A tyrosine sits on a helix near the start of our target, DNA polymerase sigma from Methanoregula, possibly represented here by just one domain. Its broad ring can pack against oily side chains, while its hydroxyl can form hydrogen bonds. Our binder is a nanobody of 125 residues.

Target sequence: MTSDRVLDLFYTEAVPVIRRVFFPEKVLVFGSRVKGTALENSDIDVIIIADFFRDIPFVNRAALVMKSVPFNRHVDYLCYTPDEFERTKDRSLILRDAAAYAVNVTG

Starting nanobody: DVQLVESGGGLVNPGGSLRLSCAASGRSVSTLNNGWFRQAPGKEREFVVAILVRGLKLDAVSLEGRFTISRDNAKNTVYLQINSLRPEDTAVYYCASQDPGGGTIPGVAENYDYWGQGTLVTVSS

Predicted complex (target, then binder):
């Protein structure tokens, strides 16, 4: 069983839905699956940057995305407005680390 | 069998732009995931951009959106547009292709089955 199928399915099945529902400025994929160090059970780590989230409390955003974007595997979503992302990207260890290798999948 | 031939490399000034071409034969580029990688002297091969068979475009975040992939199915050619060139973009650029599906990771060079010979881009000061 290969971990490569999980990203391929995400790209073909989830990203189009994310684009249509949230109108994101950017969708980024990071984490072990992008680095090529993933185990079969590894999650997909995704950042969504969209003005859509402006009026939604941060803690509620990931659940909204998971509810709106069916996918047959757990995805860890980090959801920001563009302004929030700009303020946070240099102060968050997760975002700073991801910036070195993340893949933009917005299209 | 797929054969890829890159062209368009050369010497350019910082801040300039350059378009690389990758002529494919053996199969239509529309049936493949196509990507560009680069390798600077003394460094590991690095993912730049890819276009999936369904048209989704992927790019390395570290390259700040300065690199754009496109394809022309009629000419069976994949392109790499490089803008705002910097000295650190100096590298040999490789066109690569992989069969779609099968859970491949487009940013991992080991998942690509077909490679061109590379074309050198040199950015001077």
């Amino acid at each position: 069983m290969t971990s490569d199928r999980v990203l391929d399915l995400f790209y073909t099945e989830a990203v189009p839905v994310i684009r249509r529902v949230f109108f994101p400025e950017k969708v980024l994929v990071f984490g072990s699956r992008v680095k090529g160090t993933a185990l079969e059970n590894s999650d997909i780590d995704v950042i969504i940057i969209a003005d859509f989230f402006r009026d939604i409390p941060f803690v509620n955003r990931a659940a909204l995305v998971m509810k709106s974007v069916p996918f047959n595997r757990h995805v860890d979503y980090l959801c920001y407005t563009p302004d929030e992302f700009e303020r946070t990207k240099d102060r968050s260890l997760i975002l700073r680390d991801a910036a070195a290798y993340a893949v933009n999948v917005t299209g | 069998d797929v054969q890829l031939v890159e062209s368009g490399g050369g010497l350019v000034n910082p801040g300039g732009s350059l378009r690389l071409s990758c002529a494919a034969s053996g199969r239509s580029v529309s049936t493949l995931n196509n990507g560009w990688f680069r390798q600077a002297p003394g460094k590991e091969r690095e993912f730049v951009v890819a276009i999936l068979v369904r048209g989704l475009k992927l790019d390395a975040v570290s390259l700040e959106g300065r690199f754009t992939i496109s394809r022309d199915n009629a000419k069976n050619t994949v392109y790499l547009q490089i803008n705002s060139l910097r000295p650190e973009d100096t590298a040999v650029y490789y066109c690569a292709s992989q069969d779609p599906g099968g859970g491949t990771i487009p940013g991992v060079a080991e998942n690509y089955d077909y490679w061109g010979q590379g074309t050198l881009v040199t950015v001077s000061s």

Every structure and binding effect here is a computed prediction, with nothing measured in a lab. Numbering runs sequentially along each chain, without an antibody numbering scheme. Changes are always in the nanobody, mostly in its binding loops CDR2 and CDR3, and each step is compared with the working design, the best so far.

## Step 1: Two leucines and a glycine

Problem: The starting nanobody has no reliable pose, so we cannot say what its residues touch. Does L52->N/L56->Q/G101->L, spanning CDR2 and CDR3, tend to improve or spoil binding?

Solution: It is predicted to spoil it, and the pose stays uncertain. Making CDR2 more polar may cost useful oily surface, but the three changes cannot be separated.

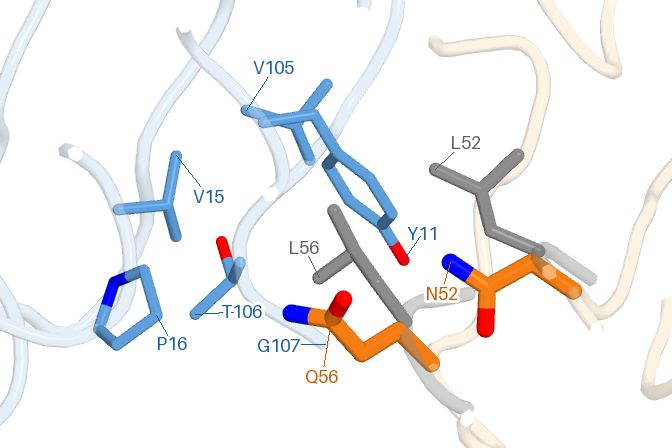
L52->N/L56->Q near target Y11, V15 and V105, with old side chains gray, new ones orange and target residues blue. Each close-up shows one of several predicted models, with close polar atoms joined by dashes; some don't hold up in repeat predictions, and the text doesn't count them.

## Step 2: Lysine to arginine

Problem: K57 in CDR2 likewise has no dependable contacts. What does K57->R do to complex formation?

Solution: Complex formation is predicted to be disfavoured. Arginine keeps the positive charge, and with neither version firmly placed, no contacts explain the drop.

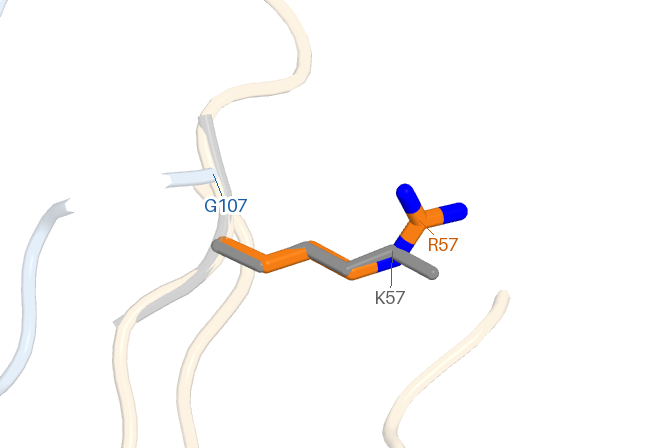
K57->R beside target G107.

## Step 3: Proline in CDR3

Problem: T104 follows three glycines in the still unplaced CDR3. Does T104->P help or harm binding?

Solution: It helps greatly in the prediction and becomes the working design. A credible pose appears, although P104 itself makes no lasting contact with the target. Proline restricts the backbone, so it may steady a floppy loop in a shape that lets its neighbours engage.

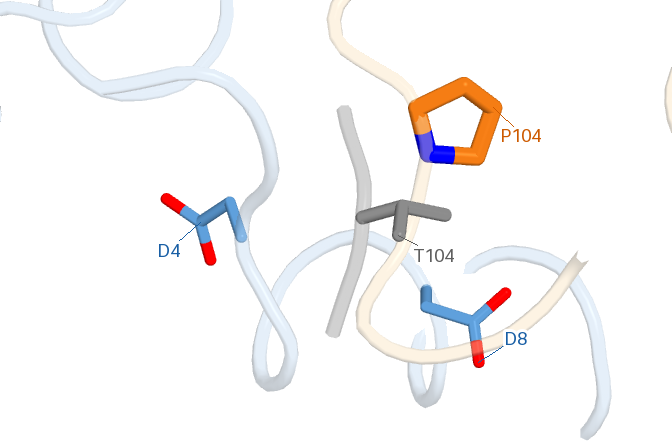
T104->P with target D4 and D8.

## Step 4: A leucine isomer

Problem: L56 in CDR2 rests against the target's tyrosine, Y11. Does the L56->I variant bind more tightly than the working design?

Solution: No, predicted binding is much weaker, and the pose becomes unreliable. Isoleucine is just as oily but branches closer to the backbone, which this version of the loop may accommodate poorly.

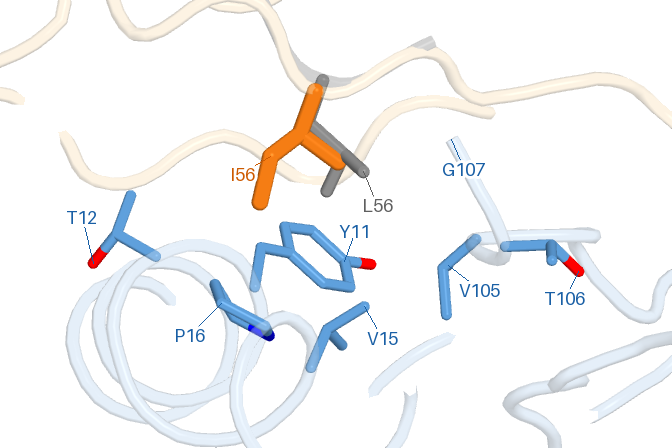
L56->I with target Y11, T12 and V15.

## Step 5: Three oily replacements

Problem: In CDR2, L58 packs against target Y11, V103 and V105, while D59 hydrogen-bonds to target N104, including backbone to backbone. In CDR3, G103 forms a backbone hydrogen bond with target D4. Does L58->F/D59->L/G103->F tend to improve or spoil binding?

Solution: It is predicted to spoil it badly, leaving no trustworthy pose. The rings may crowd the interface, and leucine lacks aspartate's hydrogen-bonding side chain. Any of the three could be responsible.

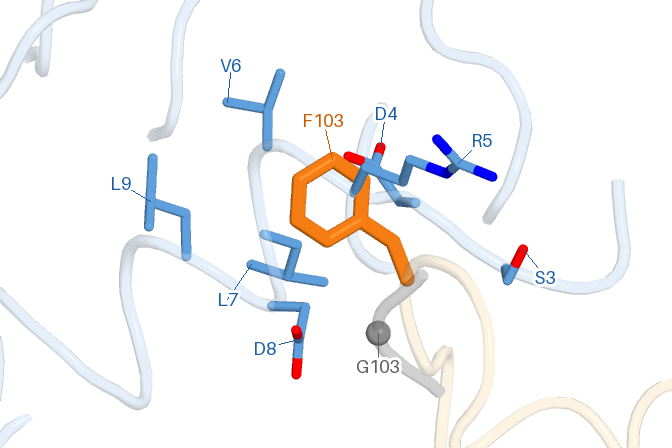
G103->F overlaid on the earlier design's pose, near target D4, L7 and D8.

## Step 6: One methyl group

Problem: The nanobody's G103 holds target D4 through its backbone. How does G103->A affect complex formation?

Solution: Complex formation is predicted to be strongly disfavoured, with no settled pose. Alanine can make the same backbone bond, so the contacts do not explain this. Its methyl may shift the loop's preferred shape in this particular sequence.

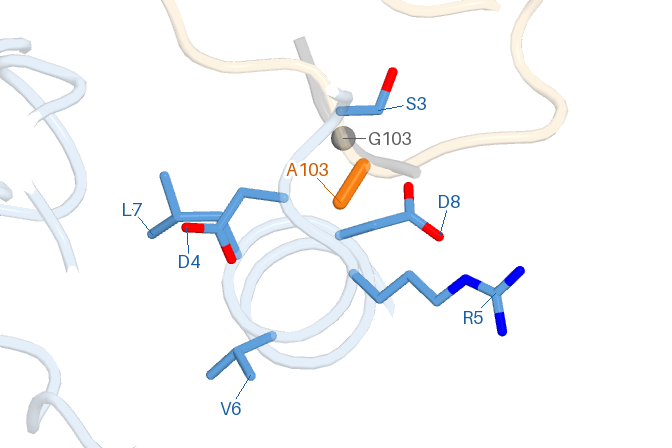
G103->A with target D4, L7 and D8.

## Step 7: Proline, arginine and histidine

Problem: D59 bonds to target N104, G103 bonds to target D4, and V108 in CDR3 grazes target K35. Does D59->P/G103->R/V108->H help or harm?

Solution: It harms predicted binding severely, and the model cannot place the variant. Proline has no backbone NH to donate, which could disrupt pairing with the target's strand, though the other changes may matter as much.

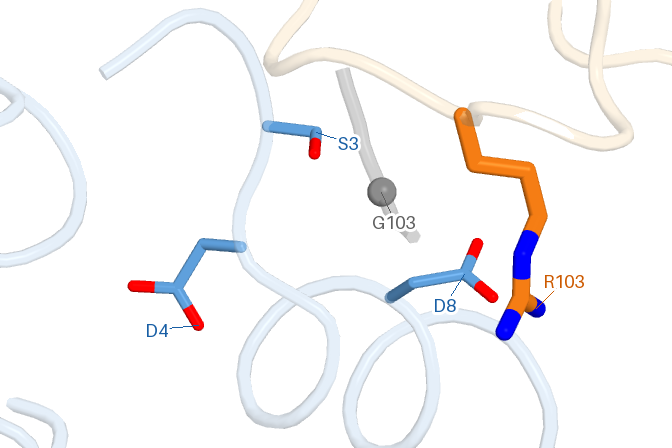
G103->R overlaid on the earlier design's pose, with target S3, D4 and D8.

## Step 8: Swapping polar and oily

Problem: Alongside the bonds from D59 to target N104 and from G103 to target D4, I105 in CDR3 lies against target T2, S3 and D4. Does D59->L/G103->S/I105->N bind more tightly?

Solution: No, binding is predicted to be far weaker, with no clear pose. Putting an oily group at a hydrogen-bonding position and a polar one at a packing position may mismatch both.

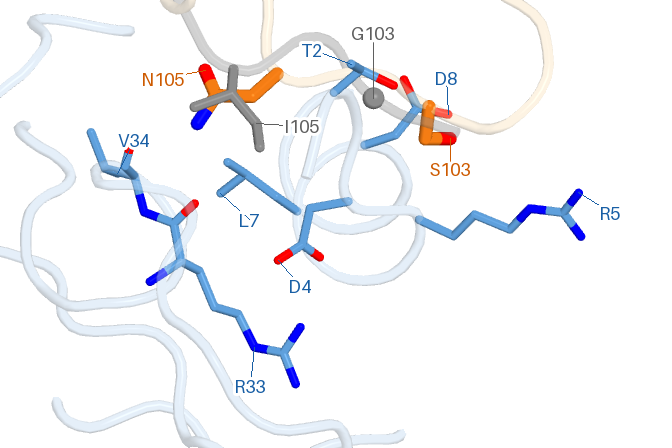
G103->S/I105->N overlaid on the earlier design's pose, near target T2, D4 and V34.

## Step 9: Around the tyrosine

Problem: L56 packs against target Y11, which P106 in CDR3 only brushes. N111, also in CDR3, hydrogen-bonds to the backbone of target T2. Does L56->F/P106->D/N111->V tend to improve or spoil binding?

Solution: The model expects it to spoil binding badly and finds no firm pose. Valine cannot make asparagine's side-chain bond, and losing a proline may loosen CDR3, but neither effect is isolated.

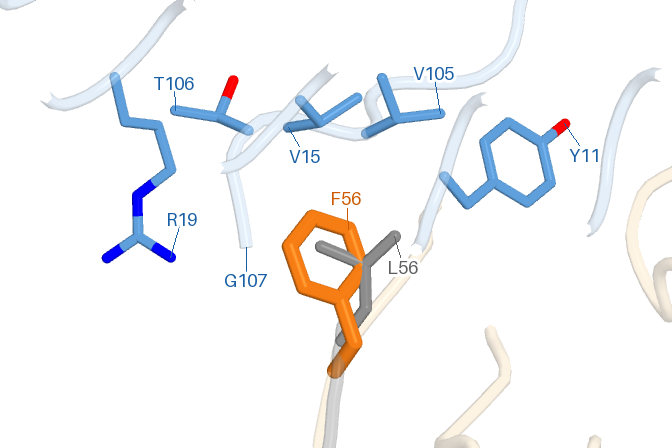
L56->F with target Y11, V15 and V105.

## Step 10: Two tyrosines and a glutamine

Problem: R54 in CDR2 leans on target T12, G103 bonds to target D4, and P106 skims target Y11. What does R54->Q/G103->Y/P106->Y do to complex formation?

Solution: It is predicted to be strongly disfavoured, and the placement turns uncertain. Two large rings may be more than this compact stretch of CDR3 can hold, although the loss of arginine could contribute too.

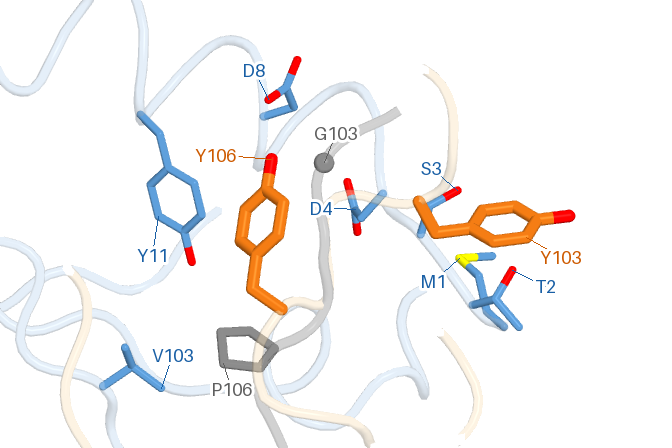
G103->Y/P106->Y overlaid on the earlier design's pose, near target D4, D8 and Y11.

## Step 11: The base of CDR3

Problem: Q98, near the start of CDR3, has no consistent contact with the target. Does Q98->R help or harm?

Solution: It does major harm in the prediction, leaving no dependable pose. The contacts offer no explanation, though a longer, charged side chain might disturb the loop's base.

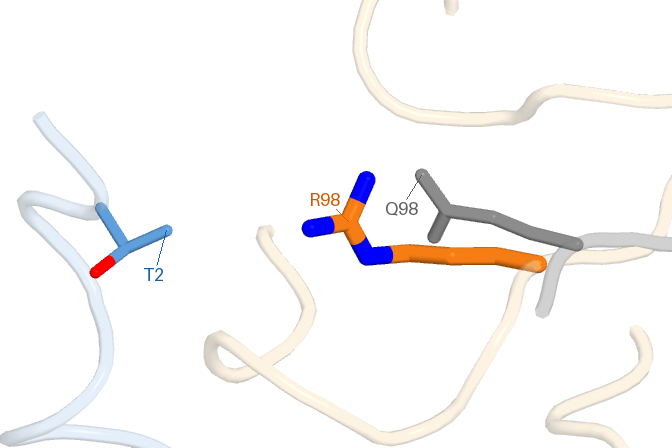
Q98->R beside target T2.

## Step 12: Removing a side chain

Problem: I105 nestles against target T2, S3 and D4. Does I105->G bind more tightly than the working design?

Solution: No, computed binding is much weaker, and no pose holds. Glycine removes the packing surface and adds flexibility, both plausible costs beside the target's N-terminus.

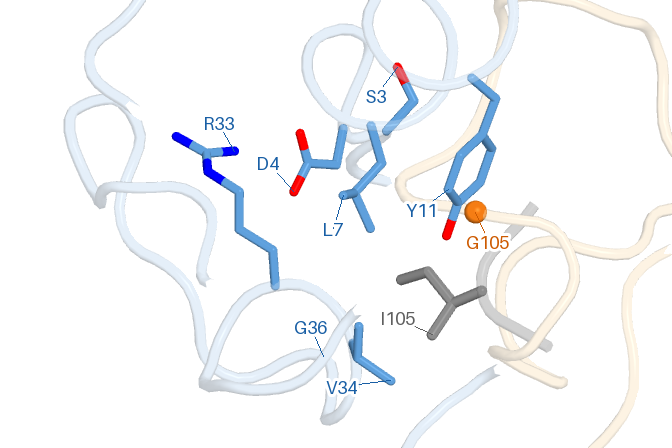
I105->G with target S3, D4, L7 and V34.

## Step 13: Amide, leucine and serine

Problem: D59 bonds to target N104, G102 in CDR3 lightly touches target S3, D4 and R5, and N111 bonds to target T2. Does D59->N/G102->L/N111->S tend to improve or spoil binding?

Solution: It is predicted to spoil it severely, without a convincing pose. Asparagine and serine can still hydrogen-bond, but perhaps not in the same geometry, and leucine may crowd the loop. The blame cannot be divided.

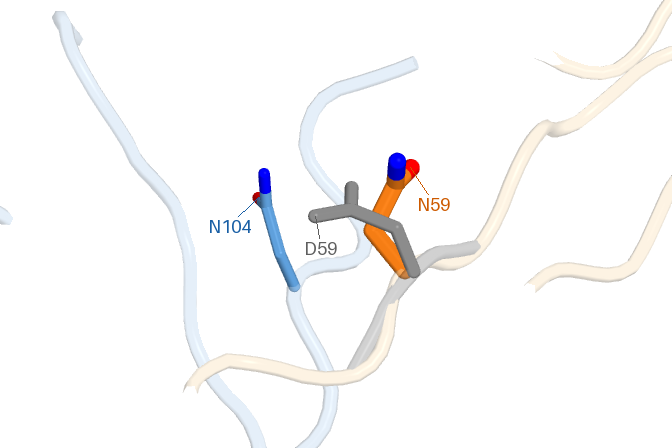
D59->N overlaid on the earlier design's pose, beside target N104.

## Step 14: An aromatic at 105

Problem: I105 offers a compact, branched surface to target T2, S3 and D4. How does I105->Y affect complex formation?

Solution: Complex formation is predicted to be strongly disfavoured, and the pose is unresolved. Since glycine also fares poorly, the position seems to need a particular size and shape, which isoleucine supplies.

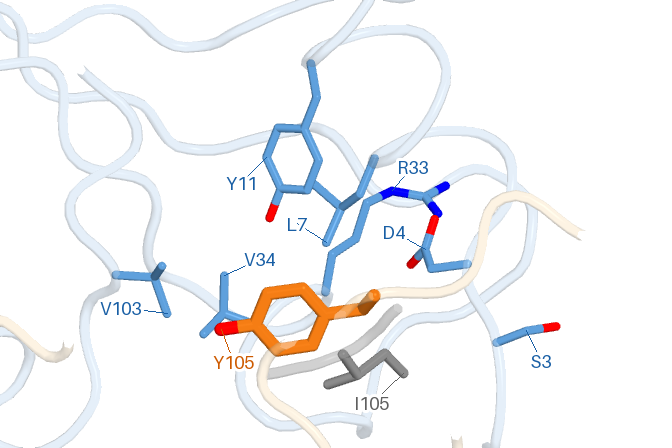
I105->Y with target D4, L7, Y11 and V34.

## Step 15: Three conservative changes

Problem: L56 packs against target Y11, K57 grazes target N104, V105 and G107, and G103 bonds to target D4. Does L56->I/K57->R/G103->A help or harm?

Solution: It helps greatly in the prediction, and all three changes join P104 in the working design. I56 keeps the contact with Y11. R57 packs against target T106 and pairs with its backbone. A103 keeps the D4 bond and adds packing against L7, D8 and Y11 on the target's helix. Further along CDR3, P106 now rests on target V34, and the nanobody's G107 bonds to that valine's backbone.

Each change loses when tried alone, although K57->R is tested that way only before P104 is present. Together they may let both loops settle into a closer fit, but this step cannot credit any single one.

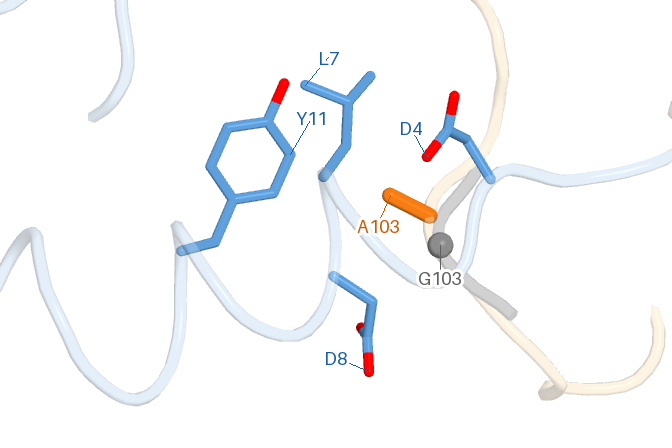
G103->A with target D4, L7, D8 and Y11.

## Step 16: A charge at 111

Problem: In the new working design, N111 packs against target T2. Does N111->E bind more tightly?

Solution: No, predicted binding is weaker. E111 keeps that packing and adds a hydrogen bond to the T2 backbone, while A103 picks up target R5 and P106 picks up target Y11. However, L58 loses target V105, framework residue V61 loses target L28, and A103 loses target L7. The nanobody seems to shift, giving up oily contacts worth more than its gains.

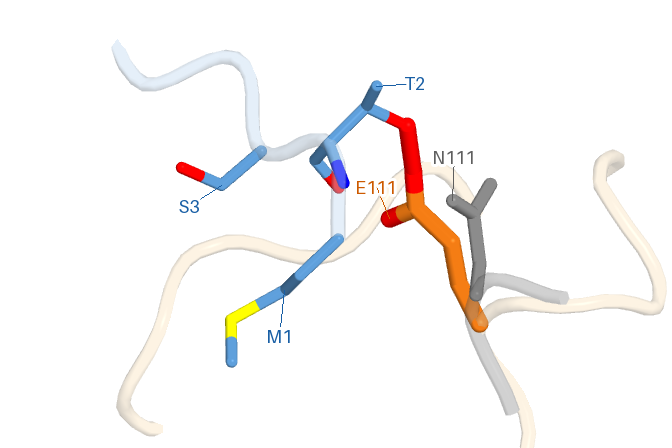
N111->E with target M1, T2 and S3.

## Step 17: Alanine to glycine

Problem: A103 bonds to target D4 and packs against target L7, D8 and Y11. Does A103->G tend to improve or spoil binding?

Solution: It is predicted to spoil it badly, and the pose becomes doubtful. This isolates the methyl group, which probably fills space against the helix when I56 and R57 are present. With L56 and K57, in step 6, the preference runs the opposite way.

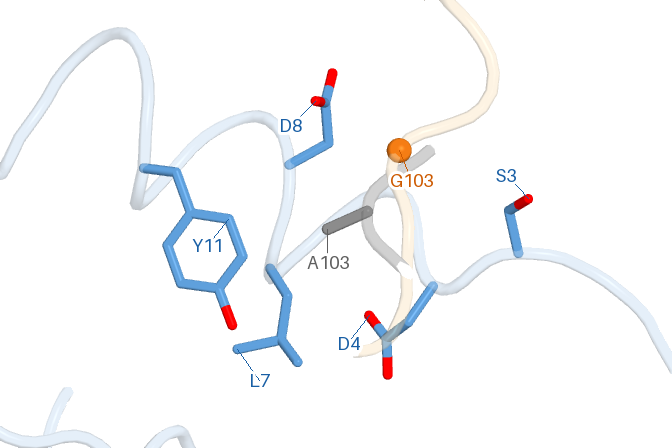
A103->G with target D4, L7, D8 and Y11.

## Step 18: Along CDR3

Problem: Q98 now hydrogen-bonds to the backbone of target T2, I105 packs against target M1, S3, D4 and V34, and N111 touches target T2. What does Q98->R/I105->G/N111->E do to complex formation?

Solution: It is predicted to be strongly disfavoured, with no reliable pose. All three residues meet the target's N-terminus, so that grip probably suffers. Unlike in step 15, combining individually unfavourable changes brings no rescue.

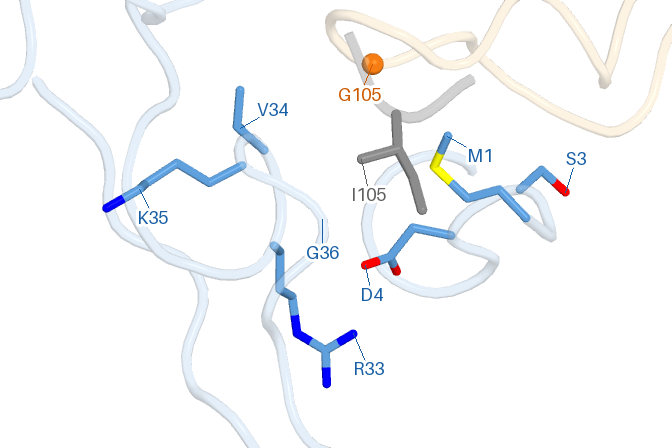
I105->G with target M1, S3, D4 and V34.

## What the target wants

The best design comes from step 15 and carries L56->I/K57->R/G103->A/T104->P. It has a confidently modelled interface and is predicted to bind far better than the start.

Final nanobody: DVQLVESGGGLVNPGGSLRLSCAASGRSVSTLNNGWFRQAPGKEREFVVAILVRGIRLDAVSLEGRFTISRDNAKNTVYLQINSLRPEDTAVYYCASQDPGGAPIPGVAENYDYWGQGTLVTVSS

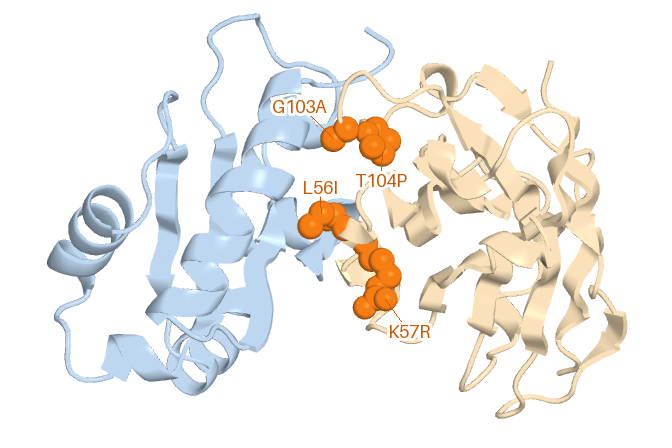
The final complex, with the target pale blue, the nanobody pale orange and side chains that differ from the start as orange spheres.

The predictions favor nonpolar side chains around target Y11, supplied by the nanobody's L52, I56, L58 and A103, with R54 resting on neighbouring T12. They also favor backbone pairing along the target's C-terminal stretch, where nanobody R57, D59 and V61 meet T106, N104 and A102 respectively. D59 adds a polar side chain against N104, while F47, L58, V61 and P106 cover target V103.

In CDR3, the models favor a proline at 104, apparently for shape, and a medium-sized, branched side chain at 105, between the target's N-terminus and V34. The backbones of nanobody A103 and G107 hold target D4 and V34, and the neutral amides Q98 and N111 suit target T2.

The predictions argue against arginine at 98, glutamate at 111, and glycine or tyrosine at 105. Bulky residues at 103 and replacements for D59 also fare poorly, though they are tested only in combinations. Above all, the models favor keeping I56, R57 and A103 as a set, since even one methyl group can help or harm depending on the rest of the interface.